# Fitting a nanobody to a BFN domain-containing protein

How do we cover a surface that mixes oily side chains, charges and exposed backbone? Each polar group we bury gives up water and needs a new partner, while each hydrophobic patch needs a matching shape. We meet this problem on a BFN domain-containing protein from unclassified Betaproteobacteria. Every structure and binding effect here comes from computation, not measurement.

Here is the target: MQEVRVRLTDLGPVVLLIAEGRAIPIFVDATVASSIQGALTGEKTERPMSHDLMHSILQSFGGRVVQAVITLKGATFHAALTVAFSDQVKVFDSRSSDSIALAIHSKAPIIVGRDLLESAGTPLPKSGVRM

And our starting nanobody: QVQLVESGGGLVQAGGSLRLSCAASGFTRRIILAAWYRQAPGKEREWVAAIDIFFGEVRYADSVKGRFTISRDNAKNTVYLQMNSLKPEDTAVYYCNVMFAQGDGGDELYWGQGTQVTVSA

Structure prediction before any mutation:
Amino acid sequence: MQEVRVRLTDLGPVVLLIAEGRAIPIFVDATVASSIQGALTGEKTERPMSHDLMHSILQSFGGRVVQAVITLKGATFHAALTVAFSDQVKVFDSRSSDSIALAIHSKAPIIVGRDLLESAGTPLPKSGVRM
Amino acid sequence: QVQLVESGGGLVQAGGSLRLSCAASGFTRRIILAAWYRQAPGKEREWVAAIDIFFGEVRYADSVKGRFTISRDNAKNTVYLQMNSLKPEDTAVYYCNVMFAQGDGGDELYWGQGTQVTVSA
Repeated sequence: MQEVRVRLTDLGPVVLLIAEGRAIPIFVDATVASSIQGALTGEKTERPMSHDLMHSILQSFGGRVVQAVITLKGATFHAALTVAFSDQVKVFDSRSSDSIALAIHSKAPIIVGRDLLESAGTPLPKSGVRM
Repeated sequence: QVQLVESGGGLVQAGGSLRLSCAASGFTRRIILAAWYRQAPGKEREWVAAIDIFFGEVRYADSVKGRFTISRDNAKNTVYLQMNSLKPEDTAVYYCNVMFAQGDGGDELYWGQGTQVTVSA
């Protein structure tokens, strides 16, 4: 089970991917943070944002996001975005932030391997759980 | 290029103290998460302690709570683990683990090479 939260820090917004009592922090820019938060709440903007437009384009060709898998390439977080349409399956390398946003907009699963969760996931604080 | 260098390990008698250091060099970005892990021979690596900028709390494994203190010095880009009241069960290779933000979802995760801590009875 995964939960996604958006928090503000003094370094900027962070997306927290939460699973099994651990959080993986992914720092994103304000536009991506707004896109993710809007998708989580269902709040719409006056005009579609970039991820809204990407989602609409994909759907117009009969495609759908299947999953986003968060990975490390070297030291850097990346994502593999799986898209299906017309009985084809394609996998795209992407920034983790973009794949997370698209997965949330599409209500598709965000997947983190156990090894990554253990190495990059930090245990939740007890006070943070109580909030 | 970021490099993490652990130091401060060694041989100590039970009840003694050691201070581990993890110095990060070759980077211009702020540490968002630092952690210590340890691995004893024949065992899986286990999390020991963490400090971050998004929860605002330090955290410890139950086995070390009250005995170990994690801290950091941002000016020196250095993370510390003060280990007091050491027990033979604390014998392990200790690794630091540091994450830097990129702001574009490309956070970077680095591991140190490890420093041996041996606690004799």

Numbering runs sequentially along each chain, not by an antibody scheme. Each candidate is made from the current lead and compared with it.

## I53->F and G103->E

We begin with binder I53, which rests against target L11 and F27, and G103, which pairs backbones with target D29. The predicted effect is negative. E103 keeps the backbone bond, but F53 only grazes L11, so the ring may fit poorly.

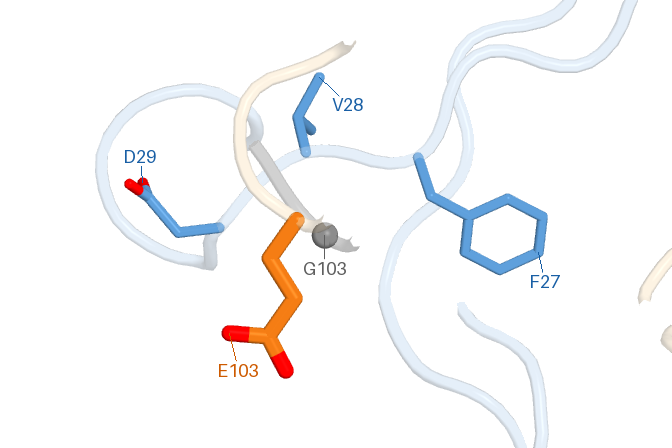
G103->E beside target F27, V28 and D29, with the old residue gray, the new orange and the target blue. Throughout, dashed lines are the polar contacts of just the one model drawn; the discussion ignores those that don't recur across predictions.

## L109->V

In CDR3, L109 touches target L72, S119 and A120 and pairs backbones with A75. Valine is predicted to stabilize the complex, giving us a new lead. It loses A120, but binder N97 and W111 gain hydrogen bonds to target S119. The shorter side chain probably lets its neighbors settle closer.

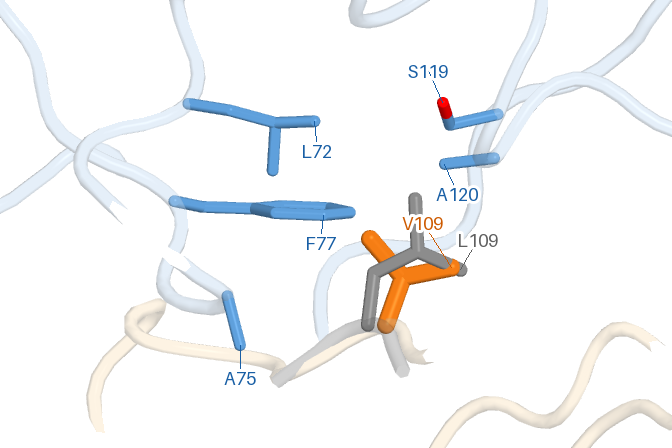
L109->V among target L72, A75, F77, S119 and A120.

## Q102->D and G105->Y

Binder Q102 has no lasting partner, while the backbone of G105 bonds to target F27 and S96. This candidate is predicted to destabilize the complex. D102 stays unengaged, and Y105 trades those bonds for contact with target R95. Perhaps the loop needs glycine's flexibility.

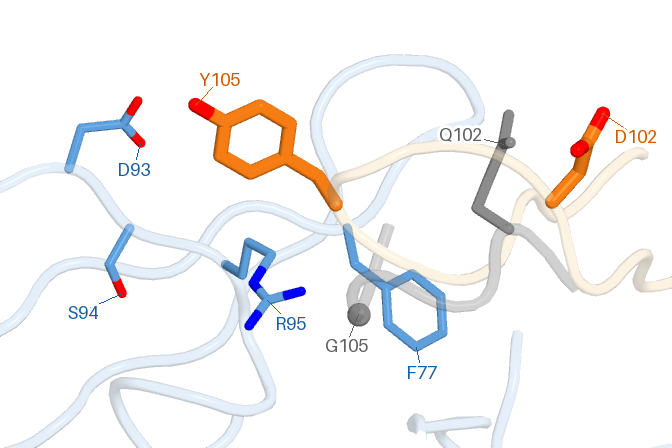
G105->Y and Q102->D near target F77 and R95, with the old binder overlaid on the new pose.

## F55->G and V109->N

Binder F55 covers target L16, A23, L124 and P125; V109 meets target L72 and S119. Here the predicted effect is strongly negative, and no reliable pose emerges. Both replacements remove hydrophobic surface, a plausible cause, though we have no contacts to check.

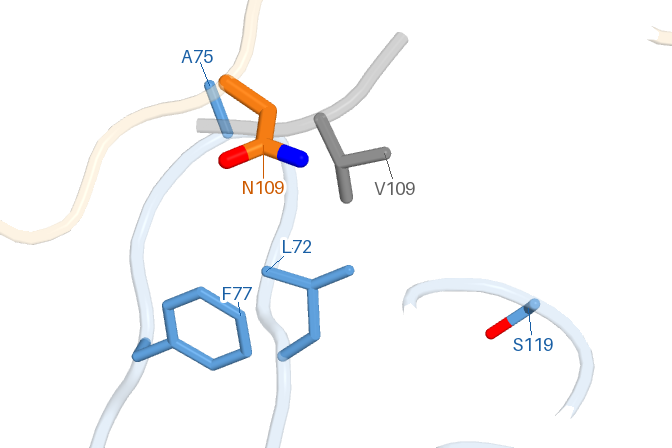
V109->N with target L72, A75, F77 and S119.

## D104->S and G105->V

Both binder residues bond through their backbones, D104 to target S97 and G105 to target F27 and S96. The pair has a negative predicted effect. Those bonds vanish, and V105 leans on target T76 instead. Again, a side chain at 105 may reshape the loop.

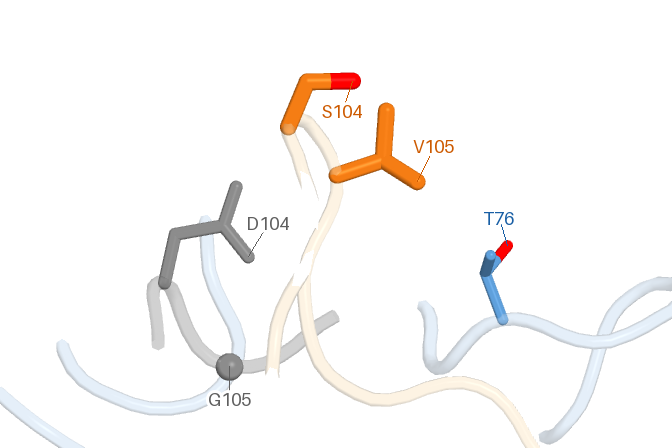
G105->V and D104->S near target T76, with the old binder overlaid on the new pose.

## R30->K, F54->Y and D107->Q

Binder R30 forms a salt bridge with target D10, and F54 lies against target L16, P25 and T122. Binder D107 sits among target I26, F27 and F77. Together, the replacements are predicted to stabilize the complex, and we carry all three forward.

K30 loses the bridge and Y54 loses T122, but Q107 adds a hydrogen bond to the backbone of target P25. Binder D104 also shifts its contacts toward target V28 and D29. A neutral amide can donate to backbone carbonyls and may suit this strand better than a carboxylate, though we cannot separate the three contributions.

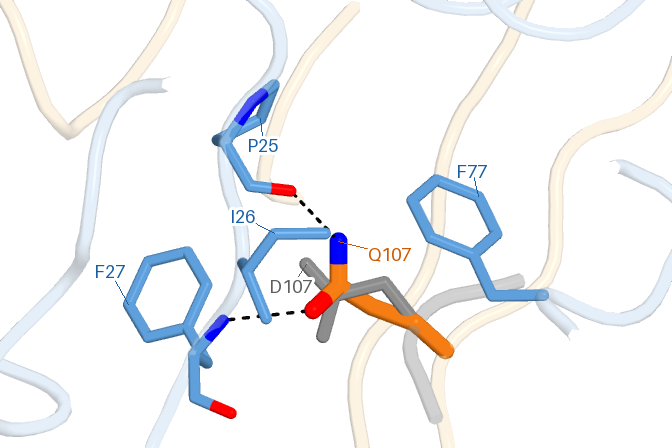
D107->Q beside target P25, I26, F27 and F77.

## M99->Q

Binder M99 nestles against target P25, F77 and A120. With glutamine, the predicted effect is about neutral, so methionine stays. Q99 loses F77 but hydrogen-bonds to the A120 backbone, apparently an even trade.

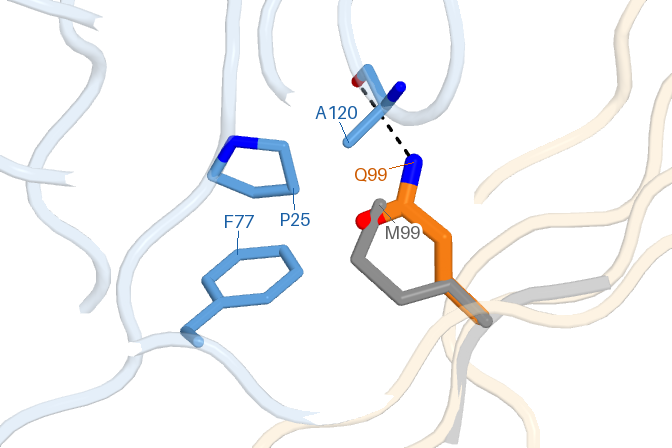
M99->Q among target P25, F77 and A120.

## Y54->Q and V109->L

Binder Y54 touches target L16 and P25, and V109 now meets target L72, F77 and S119. This combination is predicted to destabilize the complex greatly. Q54 keeps the same partners, though probably covers them less well than a ring. L109 exchanges F77 for A120, and binder N97 loses its bond to S119, consistent with leucine crowding this corner.

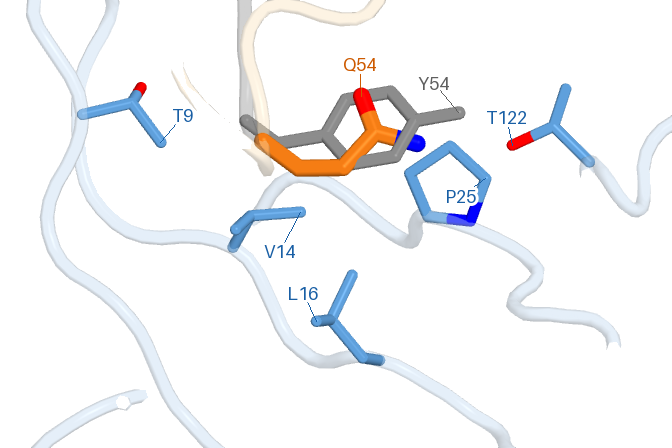
Y54->Q near target V14, L16 and P25.

## M99->H

What about histidine where binder M99 meets target P25, F77 and A120? The predicted effect is strongly negative. H99 retains only A120, binder Q107 loses its backbone pairing with F77, and V109 leaves target L72. A rigid ring seems to disrupt a space that flexible methionine and glutamine both fit.

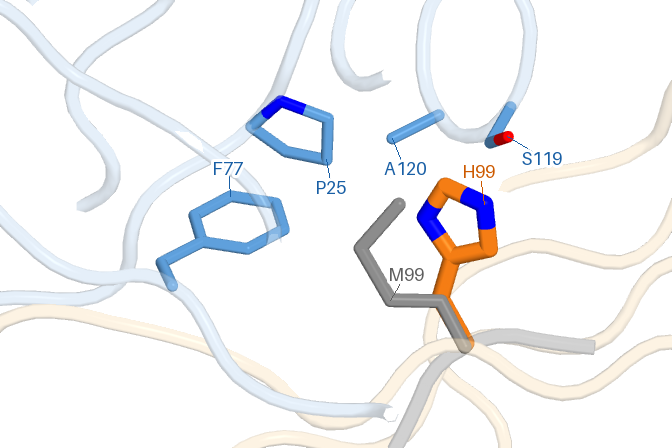
M99->H with target P25, F77, S119 and A120.

## K30->R, N97->D and D104->G

Binder K30 touches target L11, and N97 bonds to the backbone of target S119. Binder D104 now engages target V28, D29 and S97 and forms a salt bridge with R95. The predicted effect is negative. R30 regains the bridge to target D10, but D97 loses its hydrogen bond and G104 holds nothing steadily. Those losses likely outweigh the gain.

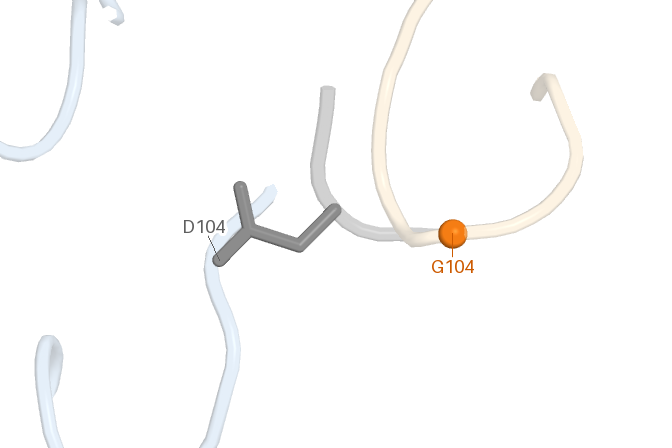
D104->G, with the old binder overlaid on the new pose and no target residue close enough to draw.

## D52->L and F55->L

In CDR2, D52 has no steady partner, while F55 still covers target L16, A23, L124 and P125. The predicted effect is positive, and this becomes the current lead. L52 merely brushes target T122, and L55 target T9, yet binder Y54 gains target V14 and F27, and binder I32 gains L11. The benefit may be indirect, with the loop reseating its tyrosine.

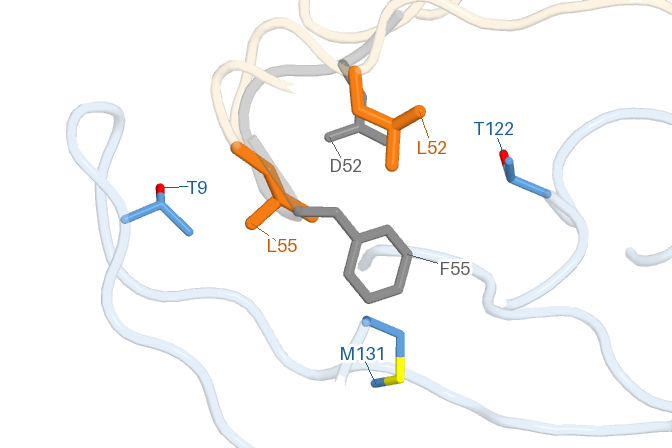
F55->L and D52->L near target T9, T122 and M131, with the old binder overlaid on the new pose.

## L33->T, L55->R and D104->E

Binder L33 skims target P25 and T122, L55 skims target T9, and D104 holds its network around target R95. These replacements are predicted to destabilize the complex severely. T33 disengages, E104 scarcely reaches R95, and R55 meets target M131 but approaches the positive R130. Both repulsion and the lost network could contribute.

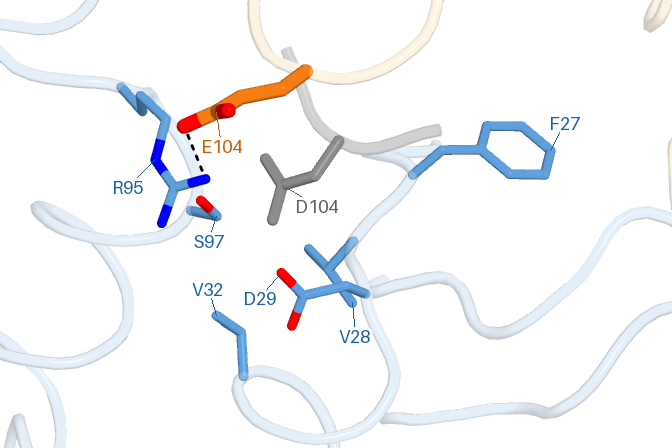
D104->E near target V28, D29, R95 and S97.

## L33->V and A50->R

Binder L33 lightly touches target P25 and T122, and A50 just reaches T122. For this pair, the predicted effect is negative. R50 settles against target T122 and P123, but binder R59 loses its bond to the P123 backbone. The new arginine may displace an established partner.

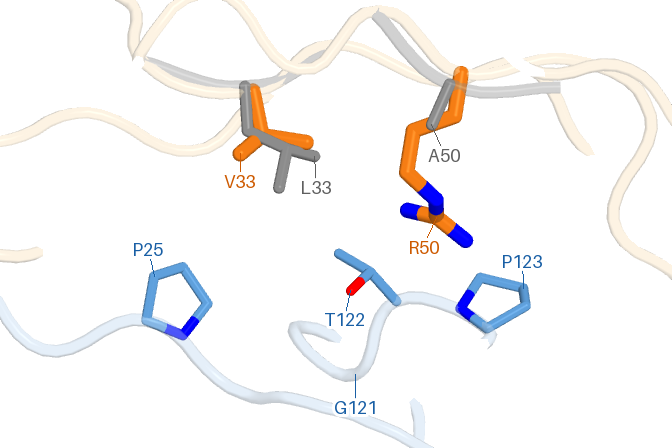
A50->R and L33->V near target P25, T122 and P123.

## Y54->L, L55->Y and D104->R

Binder Y54 spans target L11, V14, L16, P25 and F27; L55 grazes target T9; D104 bridges to target R95. We get a strongly negative predicted effect. Y55 reaches target R7, L16 and P125, but L54 gives up V14 and L16, and R104 has no steady partner. Reversing the charge beside R95 is probably costly, as may be losing the ring at 54.

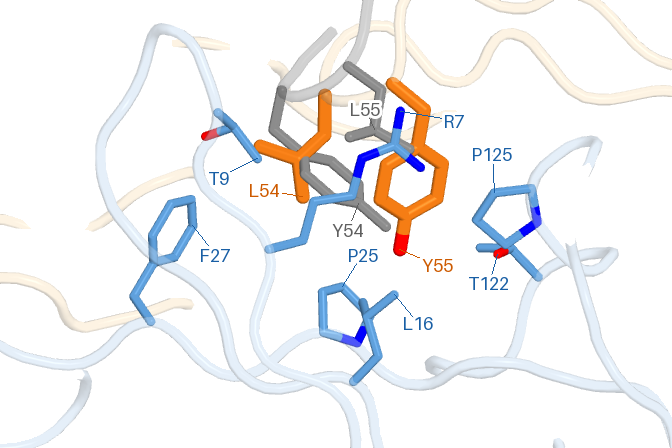
Y54->L and L55->Y among target R7, L16, P25, F27 and P125.

## Y54->F and V109->W

Binder Y54 covers that same hydrophobic patch, while V109 tucks against target L72, F77 and S119. The candidate is predicted to destabilize the complex greatly, and its placement is too uncertain to read contacts. Since earlier leads accommodate F54, tryptophan's bulk is the likelier cause.

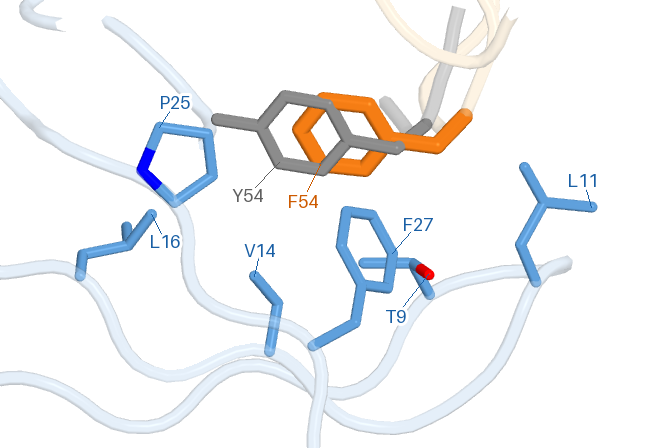
Y54->F with target L11, V14, L16, P25 and F27.

## Y54->S and E57->R

Here we replace the binder's ring over target L11 through F27, along with E57, which only brushes target M131. The predicted effect is sharply negative. S54 touches just target D10 and L11, and R57 sits near target R130. An uncovered patch and like charges together offer a likely explanation.

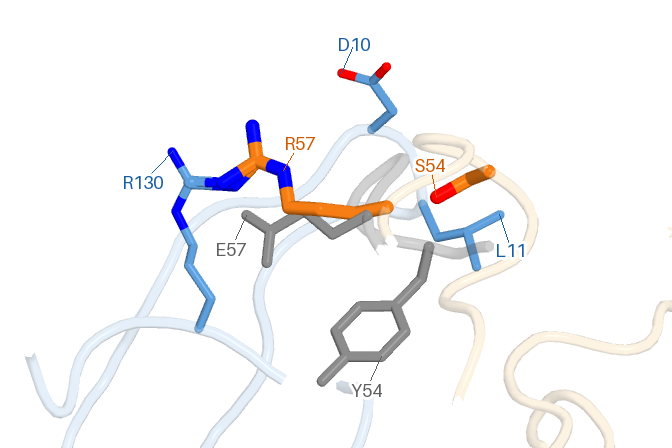
Y54->S and E57->R near target D10, L11 and R130, with the old binder overlaid on the new pose.

## L52->M and Q107->W

Binder L52 hardly contacts target T122, whereas Q107 bonds to the backbone of target P25, F27 and F77. Replacing both is predicted to destabilize the complex severely. No dependable pose remains to explain why, but tryptophan is much larger and is unlikely to reproduce the amide's bonds.

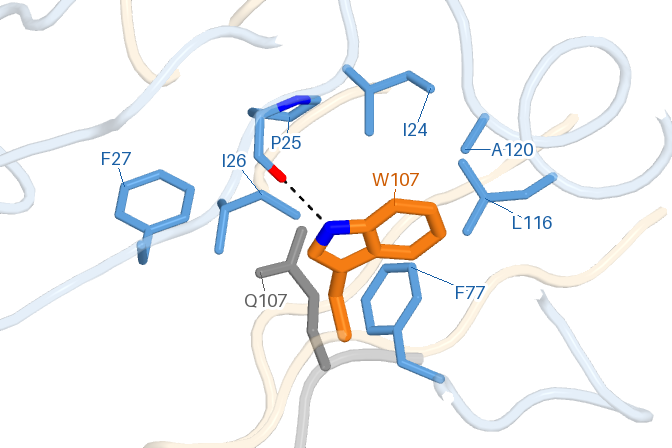
Q107->W with target P25, I26, F27 and F77.

## What this target wants

The best design overall carries R30->K, D52->L, F54->Y, F55->L, D107->Q and L109->V: QVQLVESGGGLVQAGGSLRLSCAASGFTRKIILAAWYRQAPGKEREWVAAILIYLGEVRYADSVKGRFTISRDNAKNTVYLQMNSLKPEDTAVYYCNVMFAQGDGGQEVYWGQGTQVTVSA

Relative to the start, the predicted effect is strongly positive, and the interface is modelled with confidence.

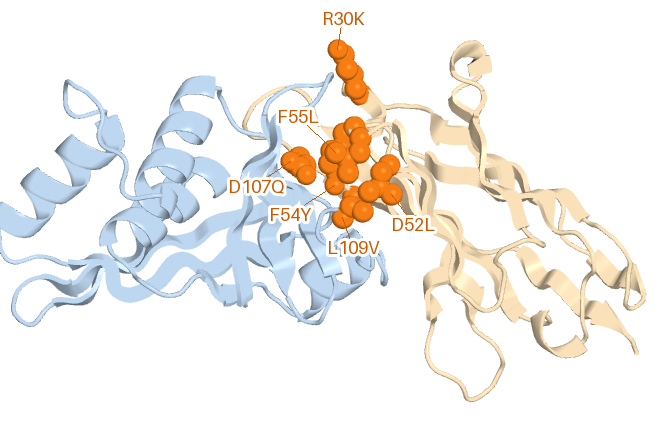
The final complex, with the target pale blue, the binder pale orange and side chains that differ from the start as orange spheres.

The clearest lessons come from single replacements. The predictions favor compact valine at binder position 109, beside target L72, F77 and S119. At binder position 99, they favor a flexible chain, methionine or glutamine, over histidine.

Grouped replacements suggest the rest, less firmly. The predictions favor an aromatic ring at binder 54 over target V14, L16, P25 and F27. They favor amides at 97 and 107 to bond with target backbone, and aspartate at 104 beside target R95. Binder I32, W47, R59 and W111 supply supporting contacts.

They disfavor bulk at 107 and 109, replacing glycine at 105, arginine at 50, and positive charge near target R130. Above all, they favor side chains that leave their neighbors well seated, even when those side chains touch less of the target themselves.